The target is a protein N-acetyltransferase of the RimJ/RimL family from Arthrobacter: METTLQTERLILNRPRGEDVDAMFRILSDRRTTRHNPGDTLGWREEAEGLFAHWEDQWDRHGVGYFAVRLPERTDPIGFAGVKHVLLDDRPVLDLYYRLEYRSWGKGYGTEAVRAVVVHVNELLELPPIMARVKPRNVASAKIVAGLGFIRAPGLDLSADDEHEDVYVLNWDRQL

The starting design is a 66-residue minibinder: SRRARAMFRYQLRQFERRATRRLAKDGEPERVPEVVAAFEAYARDMFARGESHYISPDDYLRKLLA

In silico complex, binder last:
Amino acid sequence: METTLQTERLILNRPRGEDVDAMFRILSDRRTTRHNPGDTLGWREEAEGLFAHWEDQWDRHGVGYFAVRLPERTDPIGFAGVKHVLLDDRPVLDLYYRLEYRSWGKGYGTEAVRAVVVHVNELLELPPIMARVKPRNVASAKIVAGLGFIRAPGLDLSADDEHEDVYVLNWDRQL
Amino acid sequence: SRRARAMFRYQLRQFERRATRRLAKDGEPERVPEVVAAFEAYARDMFARGESHYISPDDYLRKLLA
């Protein structure tokens, strides 16, 4: 069953094998990954492996990362979605988005992430969602804060030599 | 399977890249092979148990440095 989300300007749907070239183009661009340079893809084969990981999430959970599309274009402008992860043995959702550089500054990130959060809240009944945002990534901080995410400083992580601000939504699981 | 092998290779490369950067910064670049081998063993075990979707290179590296 294919899930398609529509917004004012965007179509979001499950990535297909045909999208792997666009994955590589977008995610190998250092401008797109500048806040997460470890995520930059170096080889097309890495995009194949990443796509396999995304497919596994979709197959297991019925939701994952969406390809973000403009109706007039054939390939995606980016990707947005959630991944099931364990945070200290707690299953939570990790929010993700990346847009090609040309698409920045047009409100597409907010529009796509809102559609994802609305869908996921409805599908999974207000699941705990986190977003890990580098302090310098003001754009992403504004997006998630505007969607009702709140700072959770006690959850902040250092994965390499850089701090990540953690934002959360539905964190108490409406208990 | 072909998908599982692609996922495994991706995760191993991602971990190696991150571990190489971090250990060089910490002045311990010679530890990269040992650390990557440990992650590889962990990842193979997770795949064997059907839990590959929970593998996190960043979390594994974070625990190493705690």

The site is largely acidic. Binder helix 1 lies along a target helix, setting M7 and Y10 against G49, L50, A52 and H53, while its arginines pair with target D39, E46, D56 and D59. A binder loop meets target R60, V85 and L86, and helix 3 reaches target L157. All structures and mutational effects are inferred from computational predictions, not measured. Mutations always refer to the binder, and the starting design is the initial running best.

The mutant R3->H ranks worse than the starting design. Binder R3 lies against target A52 and E55 and forms salt bridges with D56 and D59. Histidine is shorter and mostly neutral, so it probably cannot maintain these charge pairs, although the mutant is not placed reliably enough to inspect them.

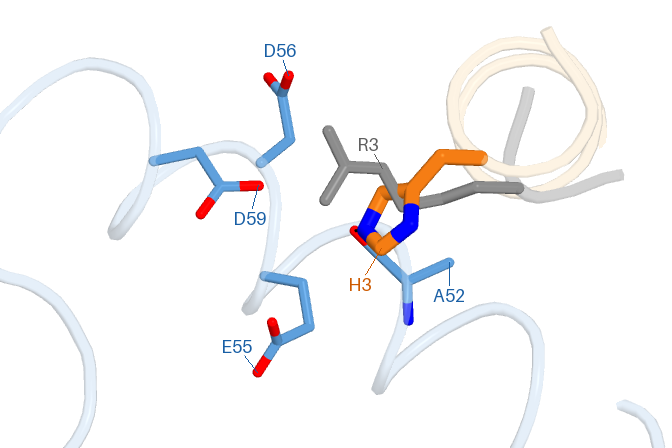
R3->H beside target A52, E55, D56 and D59, with the old side chain gray, the new one orange and target residues blue. Each close-up shows one of several predicted models, with close polar atoms joined by dashes; the discussion ignores those that don't recur across predictions.

The combination A6->L, M7->V and R18->Q is disfavored by the calculation. In helix 1 of the running best, A6 grazes target G49 and A52, M7 rests on A52, H53 and D56, and R18 pairs with D39. The mutant's binding geometry is uncertain. Valine has less reach than methionine and suits a helix less well, while glutamine removes a charge, but the individual effects cannot be separated.

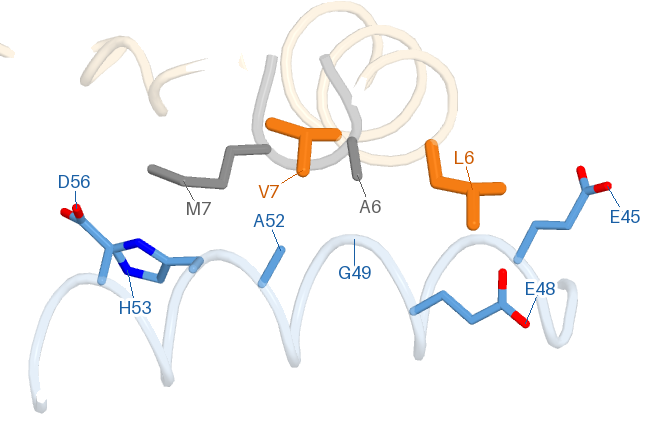
M7->V and A6->L with target E45, E48, G49, A52, H53 and D56.

With Y10->R, Q14->K and G50->E, predicted binding is reduced. Binder Y10 covers target E46, G49 and L50, Q14 makes marginal contact with G38 and E46, and the backbone of loop residue G50 hydrogen-bonds to target R60. No dependable arrangement emerges for the mutant. It may miss the aromatic ring over the flat surface at G49, or the backbone freedom that glycine gives the loop.

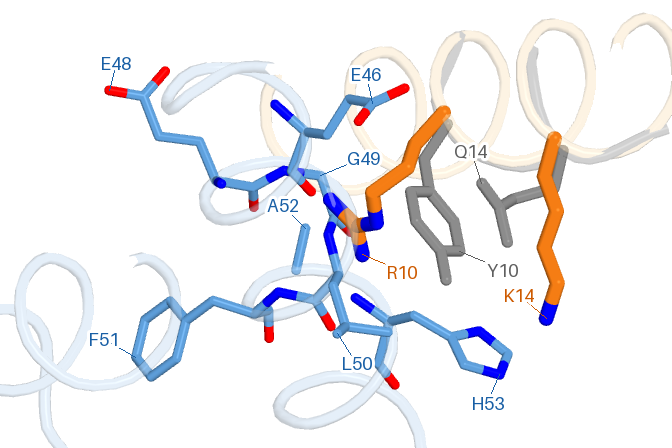
Y10->R and Q14->K, overlaid on the earlier design's pose, near target E46, G49, L50 and H53.

The mutant carrying A6->S, M7->L and R62->E scores below the running best. Its position on the target is unresolved, leaving only the old contacts as a guide. Branched leucine may fit target A52, H53 and D56 less well than flexible methionine, and serine is a poorer helix former than alanine. In helix 3, glutamate replaces an arginine that leans on target L157, adding negative charge near an acidic stretch.

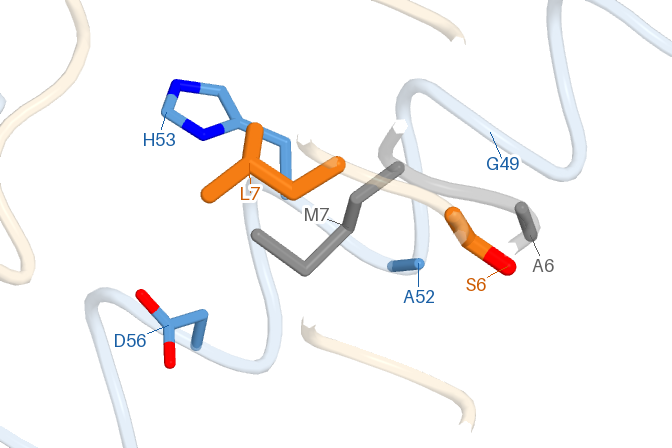
M7->L and A6->S with target G49, A52, H53 and D56.

Together, R3->D, K25->N and Y54->L are predicted to diminish binding. Aspartate would face target D56 and D59, turning the attraction of R3 into likely repulsion. Asparagine removes a positive charge beside target D161, and leucine replaces the ring that sits on target V85 and L86. Any of these could contribute, and the modelled complex is too uncertain to distinguish them.

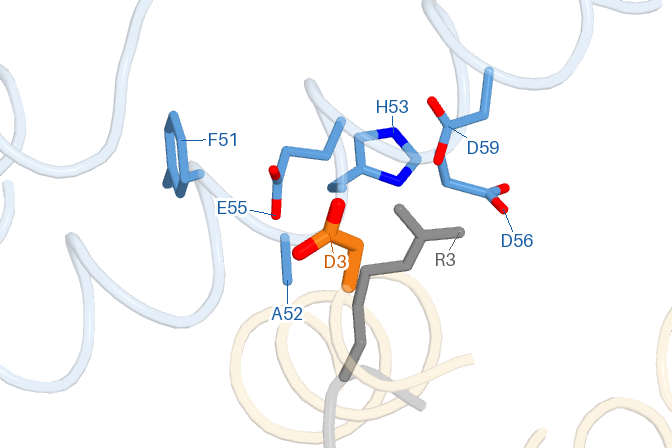
R3->D, overlaid on the earlier design's pose, near target A52, E55, D56 and D59.

D58->E scores above the starting design and becomes the running best. In helix 3, D58 only brushes target A159, whereas the longer glutamate approaches E162 and E164. This proximity of like charges does not explain the gain. The benefit may be indirect, since binder R3 acquires a salt bridge to target E55, and binder R18 settles against target G38 and hydrogen-bonds to its backbone.

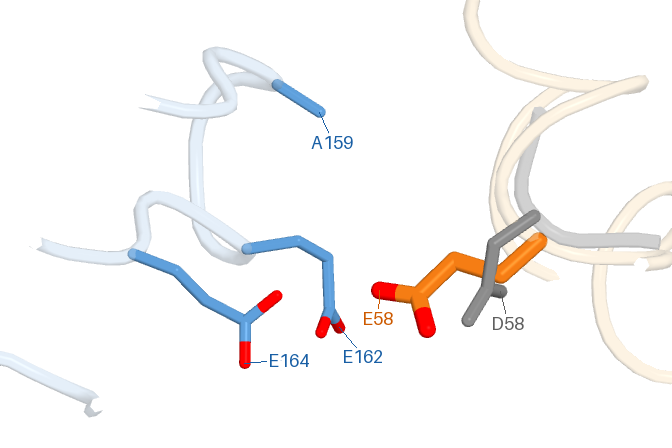
D58->E with target A159, E162 and E164.

On this background, H53->G ranks far worse. The binder's H53, a loop residue, lies against target R60 and H61, hydrogen-bonds to R60 and makes a backbone hydrogen bond with Q57. Glycine removes the side chain and probably loosens the loop, consistent with the lack of a well-defined binding mode for the mutant.

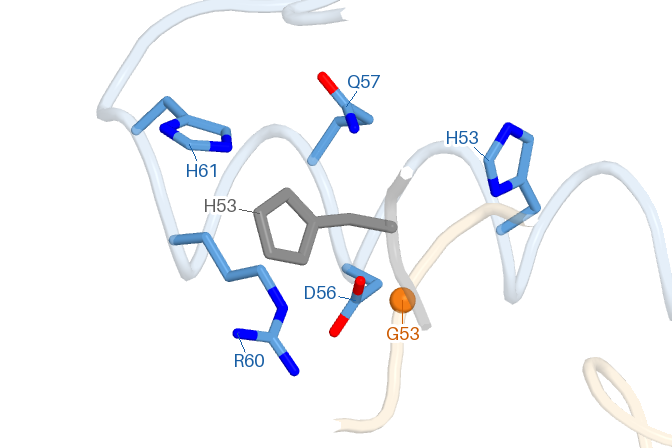
Binder H53->G with target H53, D56, Q57, R60 and H61.

The set R3->A, R18->M and R62->H is strongly disfavored. In the running best, R3 pairs with target E55 and D59, R18 engages G38 and D39, and R62 touches L157, though close to the like-charged R132. The mutant cannot be positioned with confidence. Stripping so much positive charge from a binder facing an acidic surface is a plausible cause, but no single arginine can be held responsible.

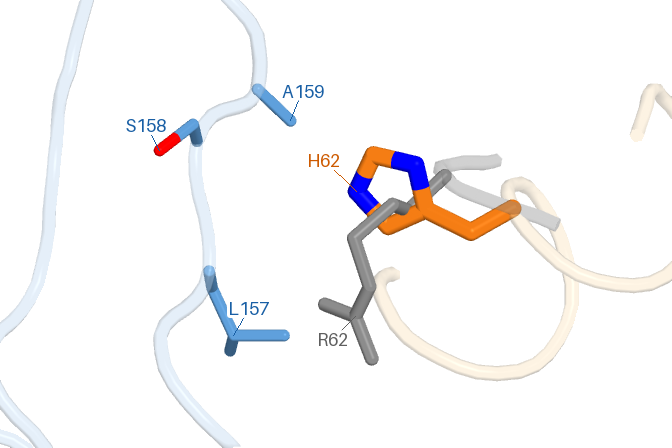
R62->H with target L157, S158 and A159.

Predicted binding is greatly reduced by H53->Y. Tyrosine retains an aromatic ring, but it is larger than histidine and carries its polar group farther out. It may therefore fit poorly among target Q57, R60 and H61, although its new contacts cannot be established. Taken with the glycine mutant, this suggests a position sensitive to both size and hydrogen-bond geometry.

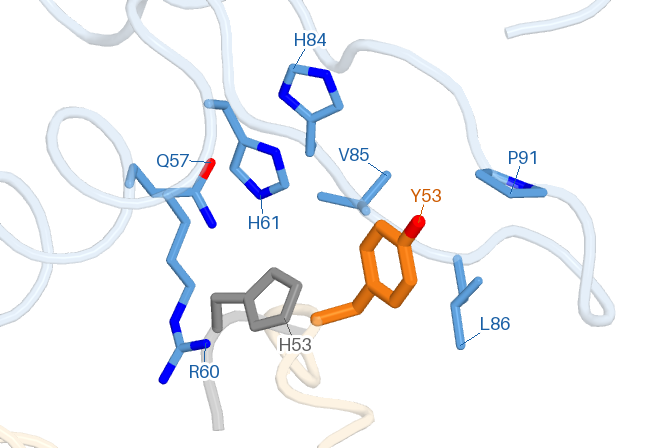
Binder H53->Y with target Q57, R60, H61, H84, V85, L86 and P91.

R62->F scores below the running best. The arginine in helix 3 rests on target L157, while the phenylalanine contacts A159 instead. Removing the positive charge near target R132 thus brings no net benefit, perhaps because a long, flexible side chain reaches L157 better or because its charge suits the acidic surroundings.

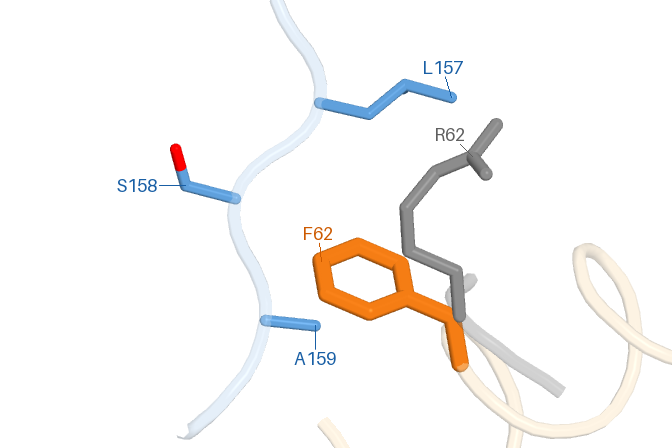
R62->F with target L157, S158 and A159.

The calculation disfavors the mutant V35->A, A41->E and S56->D. Neither V35 and A41 in helix 2 nor S56 in the loop has a persistent target contact, and the mutant's placement is unreliable, so contacts do not account for the result. Weaker packing within the binder and added negative charge are both possible causes.

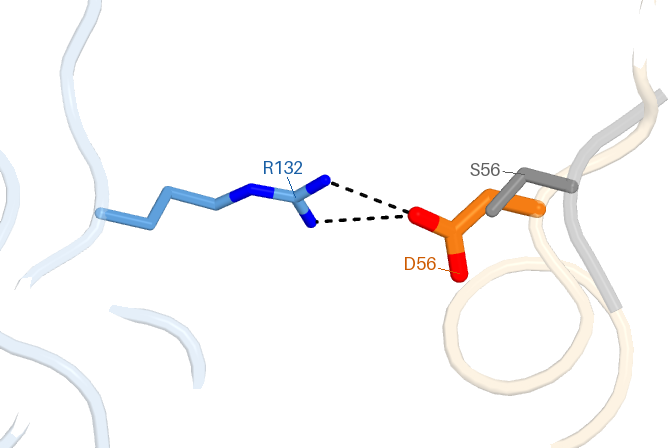
S56->D with target R132.

Combining M7->H, Y54->L and R62->V is predicted to diminish binding sharply. The original residues occupy separate patches: M7 on target A52, H53 and D56, Y54 on the strand residues H84, V85 and L86, and R62 on L157. The mutant has no trustworthy docked arrangement. A polar ring at position 7 and smaller side chains at the other positions could weaken all these patches at once.

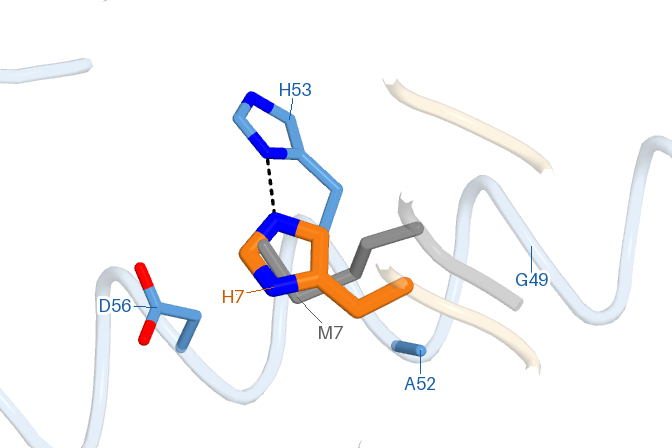
M7->H with target G49, A52, H53 and D56.

R21->E ranks worse than the running best. R21, in helix 1, forms a salt bridge with target E162, whereas the glutamate finds no lasting partner. Binder M7 and Y10 gain contacts with target H53, but the loop gives some up: binder H53 loses its backbone hydrogen bond with target Q57 and its packing against R60, and Y54 leaves target H84. The charge reversal probably costs both the ion pair and some of the loop's fit.

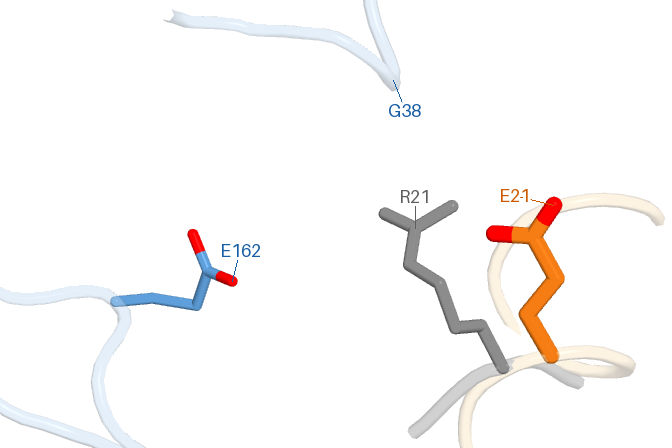
R21->E with target G38 and E162.

With A6->L, D26->R and H53->N, predicted binding is improved, and all three mutations join E58 in the running best. Binder D26 sits close to the like-charged target D160, whereas R26 lies against it and forms a salt bridge. N53 preserves the hydrogen bond and packing with target R60, and L6, like alanine, only skims G49 and A52. Elsewhere, binder M7, Y10 and Q11 gain contacts with target H53, while R3 loses its bridge to E55. Replacing repulsion with attraction at D160 is an appealing explanation, but no mutant isolates it.

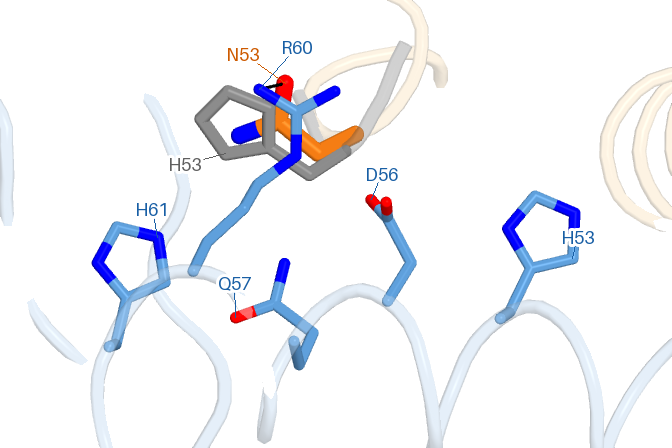
Binder H53->N with target H53, D56, Q57, R60 and H61.

The mutant M7->H, N53->Q and Y54->W scores far below the new running best. H7 keeps methionine's packing partners and hydrogen-bonds to target H53. In the loop, however, Q53 abandons target R60 for H84 and L86, and W54 retains only glancing contact with V85 and L86. Helix 1 contacts also shift: salt bridges form to target E48 and E55, but binder R3 loses D56 and nears target R14, Y10 leaves E46, and Q11 no longer packs against H53. The larger loop residues may unseat the binder, though a cost from H7 cannot be excluded.

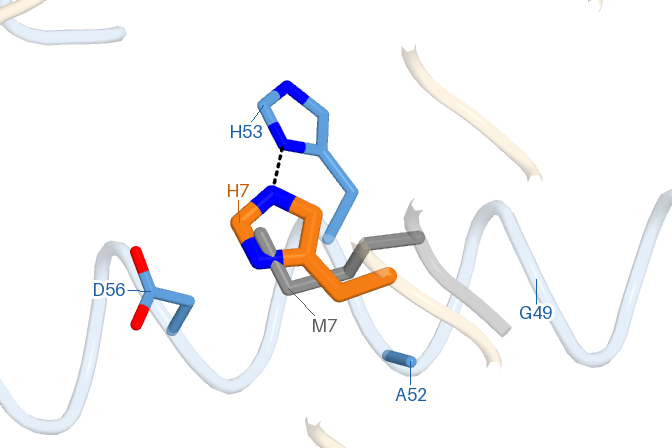
M7->H with target G49, A52, H53 and D56.

Q11->F is predicted to boost binding greatly and is carried forward. Q11, in helix 1, touches and hydrogen-bonds to target H53. Phenylalanine keeps the packing without the hydrogen bond, while binder M7 loses its backbone hydrogen bond to that histidine and Y10 no longer touches it. A gain despite these losses suggests that a broad, rigid aromatic face complements the imidazole ring better than a flexible amide does.

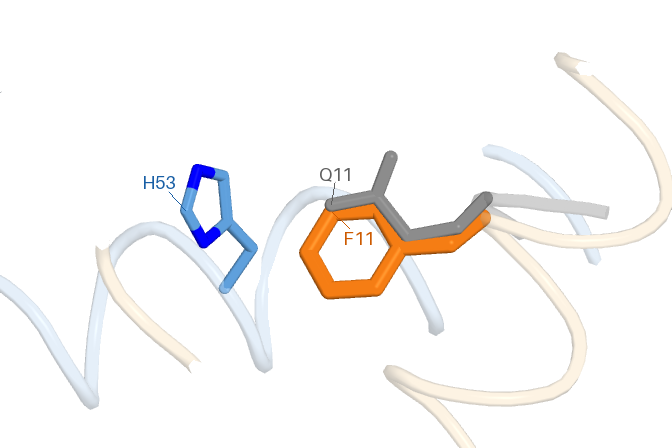
Q11->F with target H53.

The best design overall carries A6->L, Q11->F, D26->R, H53->N and D58->E, ranks far better than the start and has a confidently predicted interface: SRRARLMFRYFLRQFERRATRRLAKRGEPERVPEVVAAFEAYARDMFARGESNYISPEDYLRKLLA

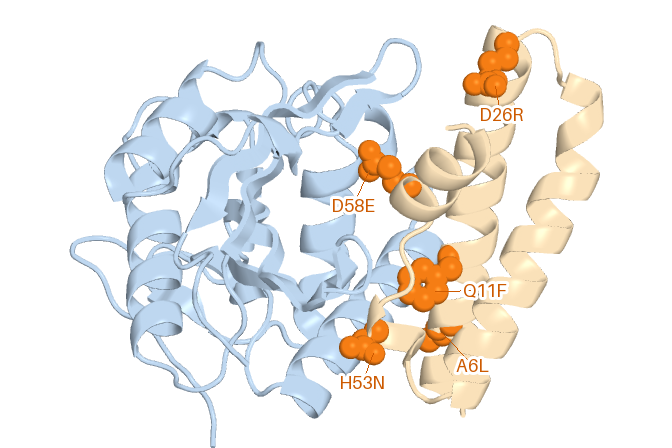
The final complex, with the target pale blue, the binder pale orange and side chains that differ from the start as orange spheres.

Against this target, the predictions favor a binder helix with a nonpolar center and positively charged flanks. The clearest preference is for phenylalanine at position 11, against target H53, alongside M7 and Y10 over the surface from G49 to D56. Single mutations support arginine at positions 3 and 21, near target D59 and E162 respectively, although the R21 bridge is not seen in the final complex. There, binder R13, R17 and R18 pair with target E45, E46 and D39, while R22, K25 and R26 engage D160 and D161.

In the binder loop, the favored designs have G50 and a medium-sized polar residue at 53, asparagine or histidine, beside target R60, with Y54 on the H84 to L86 strand. In helix 3, glutamate ranks above aspartate at 58, and arginine above phenylalanine at 62, beside target L157. The predictions argue against removing or reversing the positive charges of helix 1 and against glycine or tyrosine at 53. Replacements of M7, Y10, G50 and Y54 also fare poorly, with the caveat that each is tested only alongside other mutations.